Designing a minibinder against a CheX-like domain

The target is a chemotaxis phosphatase CheX-like domain-containing protein from Desulfovibrionaceae.

Target sequence: MTEQLDLKAFLDALATRTRAFFAEELGIAVKEPLYHFDDVQKLDLRHLTAILSATGQLKLYLAYSFDAALIEAAFAAYTADLDIAEDERDDAIQETAGDIINIIVGNALADVAATGRAIALSPPIILTEAKSVMRHRGAKFASAELAAATGSLAIHLIGPGELFDDALEYVKE

Starting binder sequence: MSLYDLIDVEIEIEEIERDEDGNITYLELRVTISDDGGSVLAFEIDKYFKNDEEAEKFLRKLERIIRYLMNFILFIQDYEYR

Predicted structure:
């Protein structure tokens, strides 16, 4: 058995750090996460999706997907002291999403790194044009949904199914 | 052997809409990324365009996205060989 990332701990750390960052840095209260480990083939994406790739012994994608109203509220809070031109607003929102996610994911990695190999992450790709992501044979999804007054976001882990069966759910048959 | 020899990116056009002058006004794509073990993920992407300038900007963005994803997969594969 190769040494493996604890995906359950990582997803929990991501959700916890997301809630903390939104509440403490942005002033946006976020409810307790709802976790989904269903064996689905397709995830519908929200308005803005940031995708990061994990590096290590695993091929793991990480996606943050935001309702429009929520990422716009985060943008307004994050850039409150900045004068951003209206014609630069869409680019600034995407940059804000990238910045926020880099901070949150970096903190979550620090929370889990003490017990295993560190995960190195790529810079995020920001997509507002992506409407879904589909898994192929051997890959699975695990998700956390977090709701705020202005809308919700989802955190998706996408990777090899064997890891998800062992790490996220210890269902014995 | 090029590092890209181990990664395959397939782009399928699912739908194209055009105006009366033949300019593309809507494009729906499926981007599939594969390694030597098979397909890993597919993304469904769509975009409406008001004019040719928007279409050109999107195509340049799409190229950067694909290159980024190819480089990431190559980085993962290089790490796994260590």
């Amino acid at each position: 058995m190769t040494e493996q990332l604890d995906l359950k701990a990582f997803l929990d750390a991501l959700a916890t750090r997301t809630r903390a960052f939104f509440a403490e840095e942005l002033g946006i209260a976020v409810k307790e996460p709802l976790y989904h480990f269903d064996d689905v083939q397709k995830l519908d994406l929200r308005h803005l999706t940031a995708i990061l790739s994990a590096t290590g012994q695993l091929k793991l994608y990480l996606a943050y997907s935001f309702d429009a109203a929520l990422i716009e509220a985060a943008f307004a809070a994050y850039t409150a002291d900045l004068d951003i031109a209206e014609d630069e607003r869409d680019d600034a929102i995407q940059e804000t999403a990238g910045d926020i996610i880099n901070i949150i994911v970096g903190n979550a990695l620090a929370d889990v790194a003490a017990t295993g190999r560190a995960i190195a992450l790529s810079p995020p790709i920001i997509l507002t044009e992506a409407k879904s992501v589909m898994r192929h044979r051997g890959a699975k999804f695990a998700s956390a949904e977090l709701a705020a007054a202005t809308g919700s976001l989802a955190i998706h882990l996408i990777g090899p199914g064997e890891l998800f069966d062992d790490a996220l759910e210890y269902v014995k048959e | 052997m090029s590092l890209y020899d181990l990664i395959d990116v397939e782009i399928e056009i699912e739908e194209i809409e055009r105006d009366e002058d033949g300019n593309i006004t809507y494009l729906e794509l499926r981007v599939t990324i594969s390694d030597d073990g098979g397909s890993v993920l597919a993304f469904e992407i769509d975009k409406y365009f008001k004019n040719d300038e928007e279409a050109e900007k999107f195509l340049r963005k799409l190229e950067r996205i694909i290159r980024y994803l190819m480089n990431f997969i190559l980085f993962i594969q290089d790490y796994e060989y260590r």

All structures and effects here come from comparing computed models of the complex, not from measurement.

Problem: What do the binder mutations E44D, D46G and F72R do?

Solution: Predicted affinity hardly moves, so the starting design remains the incumbent, the best so far. Originally, binder E44 and D46 pair backbone to backbone with the target's E129, K131 and S132, while binder F72 rests on target Y61. The variant's placement is uncertain, leaving its contacts unknown.

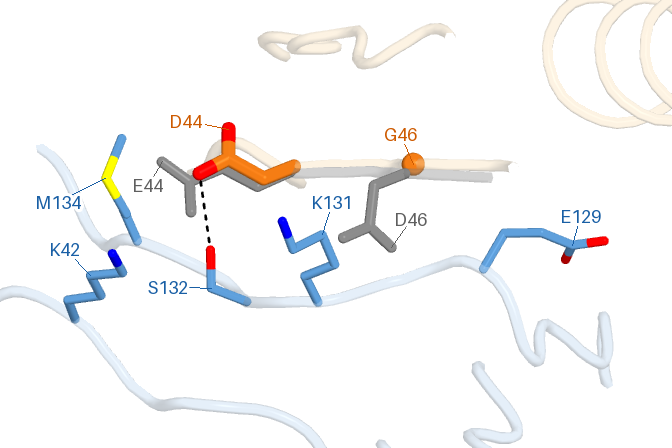
E44D and D46G near target K42, E129 and K131, with old side chains gray, new ones orange and target residues blue. In every panel, a dashed line is a polar contact in that particular model; the discussion ignores those that don't recur across predictions.

Problem: How does a design with S39Q, E44Y and I76Y fare?

Solution: The modelled interaction gets weaker. Binder S39 originally touches target H136, and I76 has no steady partner. Tyrosine cannot reproduce the salt bridge from binder E44 to target K42, a possible cost, though no reliable pose confirms it.

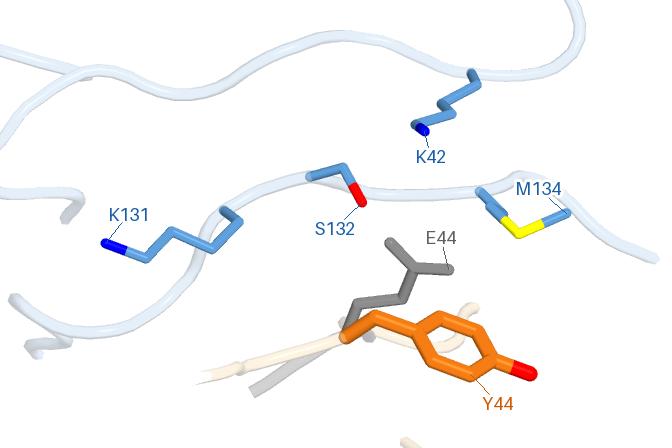
E44Y beside target K42, K131 and S132.

Problem: What follows from F43A, L69I and E80N?

Solution: These mutations are expected to reduce affinity. Of the original residues, only F43 steadily touches the target, at I51 and V133. Alanine would cover less of that hydrophobic patch, but the pose is unresolved and the blame cannot be divided.

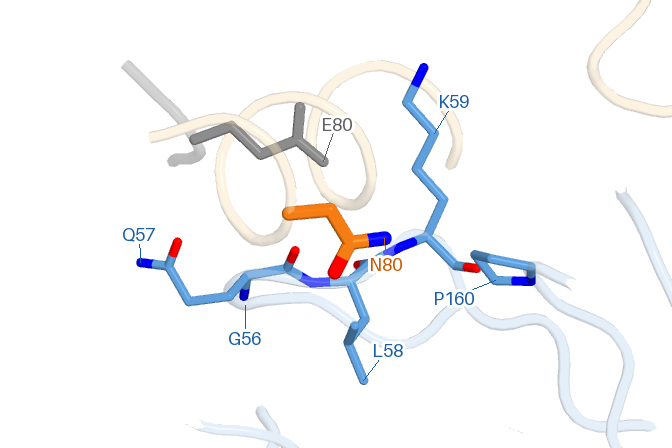
E80N near target Q57 and K59, with the variant laid onto the earlier pose.

Problem: What about E28D, K61H and Y79L?

Solution: Predicted binding weakens. In the incumbent, binder E28 and K61 form salt bridges with target K131 and E129, respectively, while Y79 lacks a lasting contact. A shorter acid and a mostly neutral histidine might compromise those bridges, although the model cannot place this design.

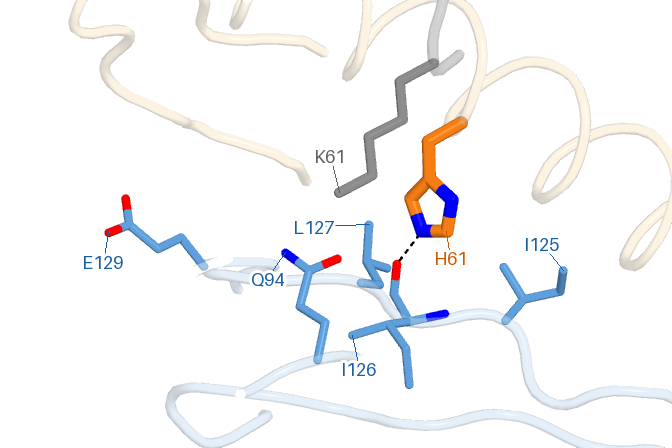
K61H near target L127 and E129.

Problem: What does F72Y do alone?

Solution: Expected affinity is about the same, and the mutation is not kept. The binder's phenylalanine lies against target Y61, whereas tyrosine finds no steady partner. That ring contact may contribute little in this pose.

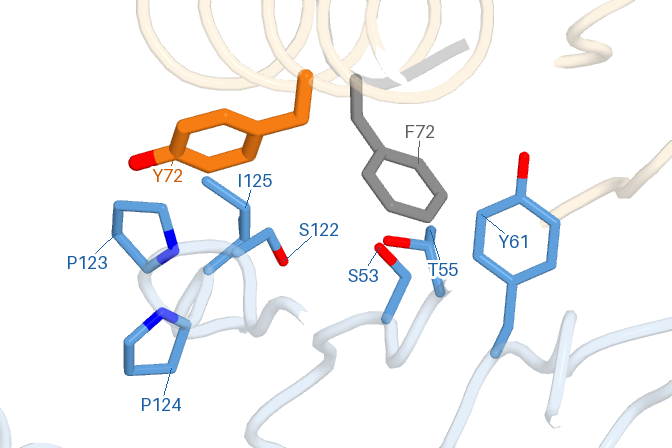
F72Y among target S53, Y61 and I125.

Problem: How do A42V, F58E and Y79R compare with the incumbent?

Solution: They give a weaker modelled interaction, with no dependable pose. Binder A42 originally makes a backbone hydrogen bond with target M134, and binder F58 sits against target E129. Glutamate at 58 could repel that acid, but its effect is not isolated.

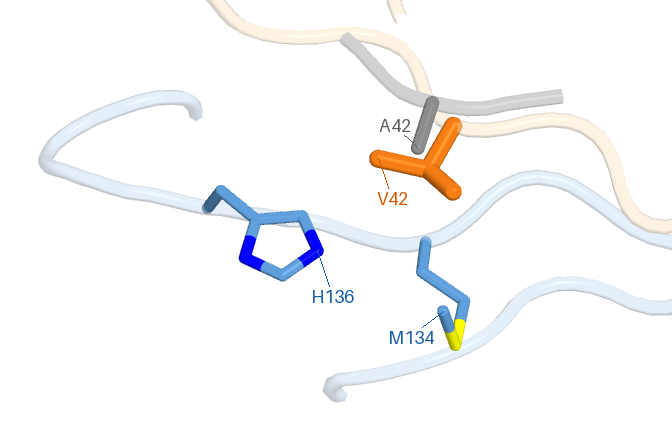
A42V beside target M134 and H136.

Problem: What happens with L41E, E44Y and Y68Q?

Solution: Affinity is predicted to fall. Besides removing the charge at binder 44, these mutations replace L41, which touches target I158, and Y68, which leans on target I125 and hydrogen bonds to S122 and the P123 backbone. Lost hydrophobic contact is plausible, though the new geometry is unknown.

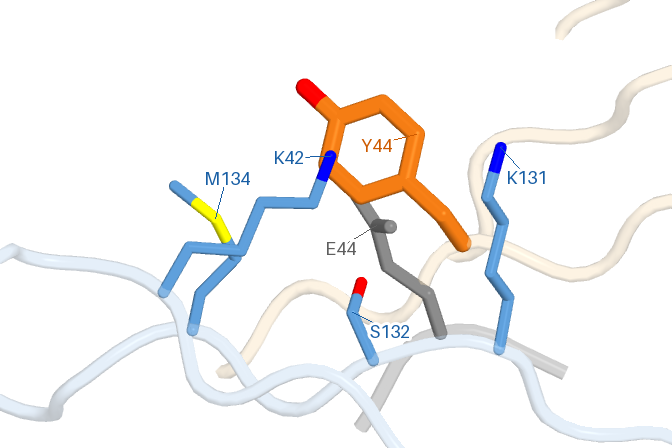
E44Y with target K42, S132 and M134.

Problem: And L41R, F43W and F72L?

Solution: This design is expected to reduce affinity. The original binder residues meet nonpolar target surface at I158, I51, V133 and Y61. Added charge or altered bulk may fit it poorly, but no trustworthy pose shows which.

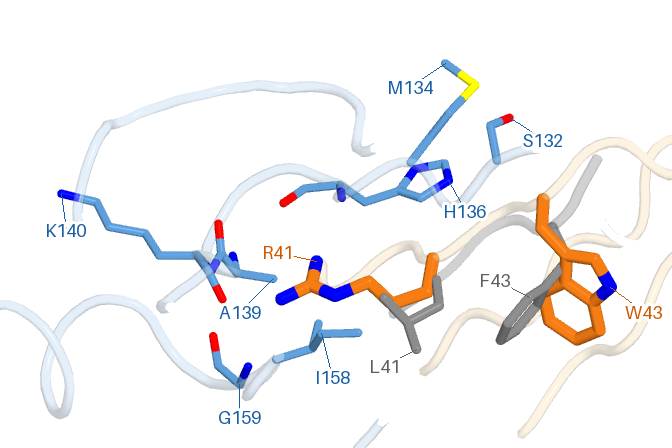
L41R and F43W near target M134 and I158, with the variant laid onto the earlier pose.

Problem: What is the effect of I45V, F58Q and E80R?

Solution: The modelled interaction weakens. Binder I45 and F58 both lie against target E129, with I45 also reaching A130; E80 has no regular partner. Smaller side chains might cover this loop less well, though the variant's position is uncertain.

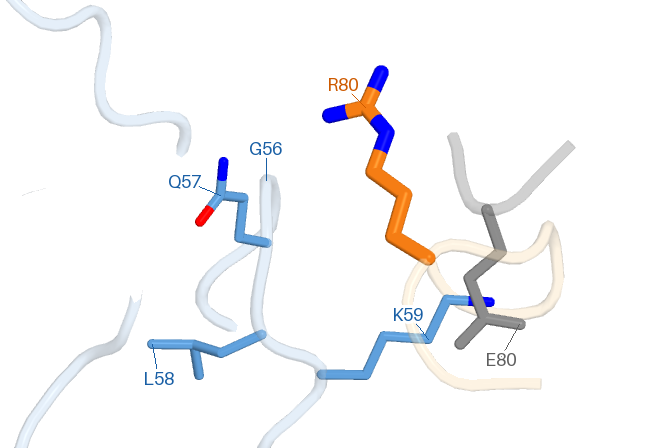
E80R near target Q57, L58 and K59.

Problem: What comes of E44R, K47P and F75D?

Solution: Computed affinity drops, and the pose is unsettled. Arginine puts a positive charge where binder E44 faces target K42 and K131. Proline could distort the binder strand beside target E129, and aspartate replaces a ring resting on target T55. Any of these could be responsible.

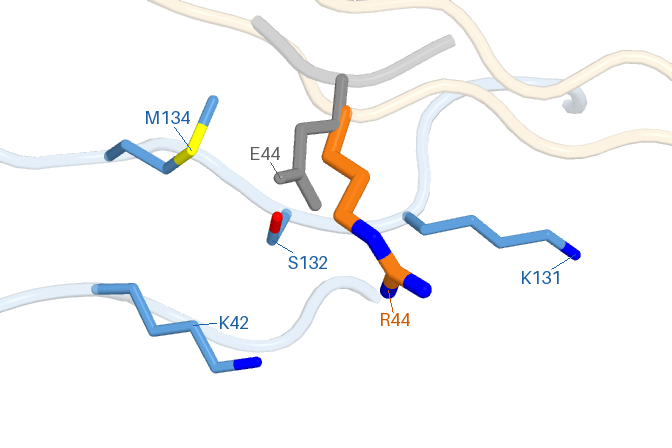
E44R beside target K42 and K131.

Problem: Does D46E alone matter?

Solution: Predicted affinity is essentially unchanged, so the incumbent stands. Binder D46 bonds to target E129 through its backbone and touches K131. Glutamate preserves both backbone and charge, which may explain the tie, although its own contacts cannot be established.

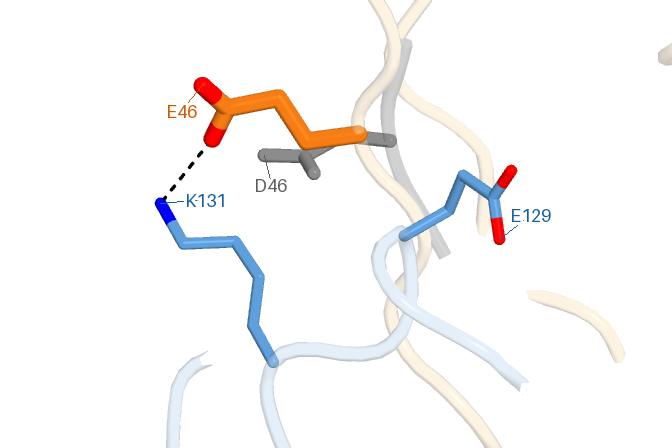
D46E beside target E129 and K131.

Problem: What do G37E, I76A and D78G bring?

Solution: Together they are expected to enhance affinity, and this design becomes the incumbent. None of these positions had a steady contact before. Now binder E37 forms a salt bridge with target K59, A76 bonds to the backbone of target Q57 and L58 and touches Y61, and G78 grazes target G56 and Q57.

The pose shifts, bringing binder V40, F43 and F72 against target Y61, L127 and I51, respectively. Smaller residues may let the helix end settle closer, but no mutation can claim sole credit.

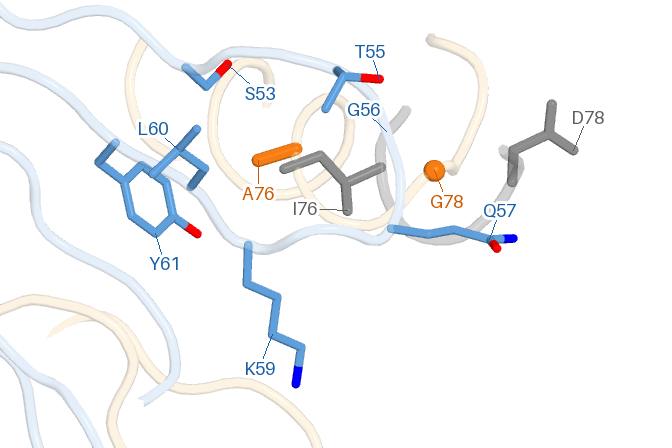
I76A and D78G near target Q57, L60 and Y61.

Problem: How does L41T affect this incumbent?

Solution: The modelled interaction gets much weaker. Binder L41 now rests on target Y61, and threonine, shorter and more polar, yields no reliable pose. The position probably needs a substantial hydrophobic side chain, consistent with the designs carrying glutamate or arginine there.

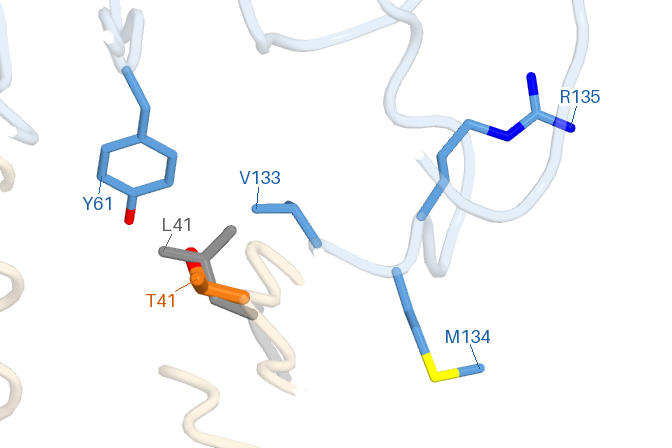
L41T near target Y61, V133 and R135.

Problem: What results from S39P, V40I and I45F?

Solution: The modelled interaction gets stronger, and all three are carried forward. Binder P39 keeps the contact with target H136, and position 40 trades its contact with target Y61 for a backbone hydrogen bond to H136. Binder F45 covers target E129 and A130, as isoleucine did.

Elsewhere, binder Y68 regains its bond to target S122, while the salt bridges to target K59 and K42 disappear. Extended strand pairing may outweigh those losses, though the mutations are not tested separately.

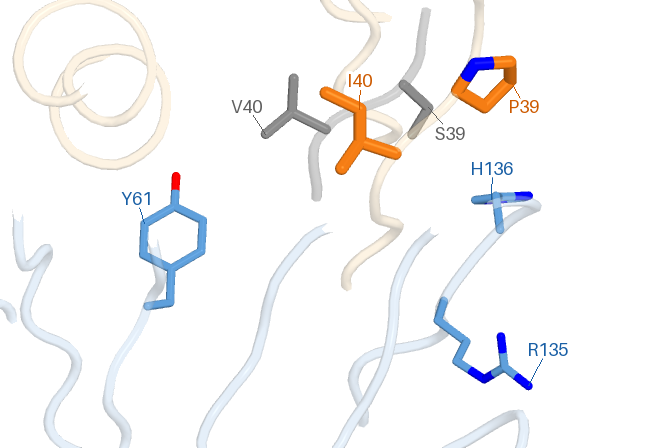
V40I and S39P beside target Y61, R135 and H136.

Problem: What does F72M do?

Solution: It is expected to enhance affinity greatly and joins the incumbent. The binder's phenylalanine lay against target K59, L60 and Y61. Methionine nestles among target I51, L52, S53, Y61 and I125, with a backbone hydrogen bond to S53. Its flexible, unbranched chain probably enters a space that a rigid ring cannot.

Binder E44 and K47 also gain salt bridges with target K42 and E129, respectively, although binder Y68 loses its bond to target S122.

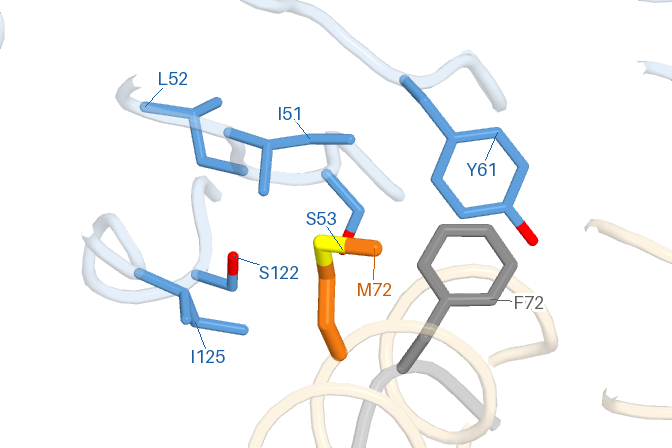
F72M among target I51, S53, Y61 and I125, with the old binder laid onto the new pose.

Problem: How does L69K fare?

Solution: Predicted affinity falls sharply, so leucine stays. Both side chains touch target I125, but with lysine the pose shifts, and binder D46 and F58 lose their backbone bond and packing, respectively, with target E129. A charge beside this hydrophobic surface probably displaces the helix, and the new contacts elsewhere do not compensate.

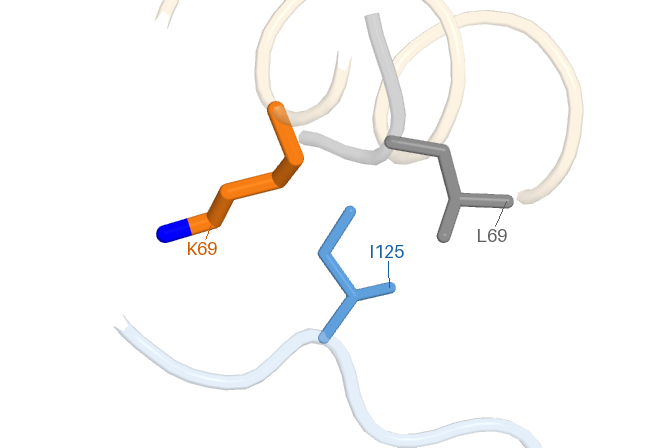
L69K beside target I125, with the old binder laid onto the new pose.

The best design overall carries G37E, S39P, V40I, I45F, F72M, I76A and D78G. It has a confidently modelled interface and is predicted to bind far more strongly than the start.

Final binder sequence: MSLYDLIDVEIEIEEIERDEDGNITYLELRVTISDDEGPILAFEFDKYFKNDEEAEKFLRKLERIIRYLMNMILFAQGYEYR

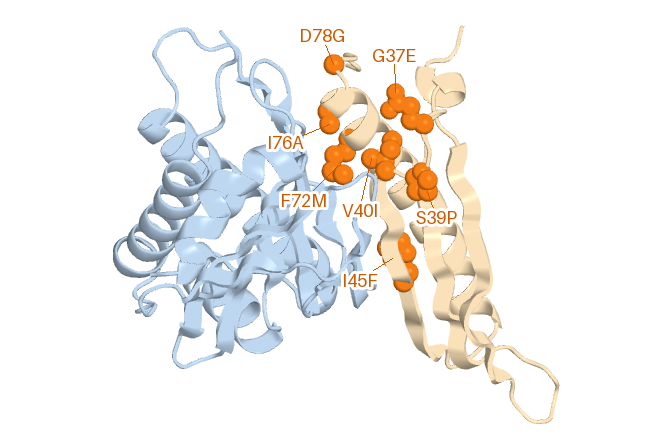
The whole final complex, with the target pale blue, the binder pale orange and side chains that differ from the start as orange spheres.

The predictions favor a binder strand, positions 40 to 46, paired with the target backbone from E129 to H136. It needs hydrophobic side chains: leucine at 41 against target Y61, and phenylalanine at 43 over target I51, L127 and V133. Alongside it, the favored helix places I65 on target L127, Y68 and L69 on target I125, and F75 by target T55. Flexible methionine at 72 gives the clearest single gain, and small residues at 76 and 78 accompany an improved fit.

Around this core, the models favor complementary charges: binder E28 for target K131, E44 for target K42, D35 and E37 for target R137, and K47 and K61 for target E129. They argue most clearly against threonine at 41, lysine at 69 and a return to phenylalanine at 72. Losing the acid at 44 also looks unfavorable, though that evidence comes only from combined mutations.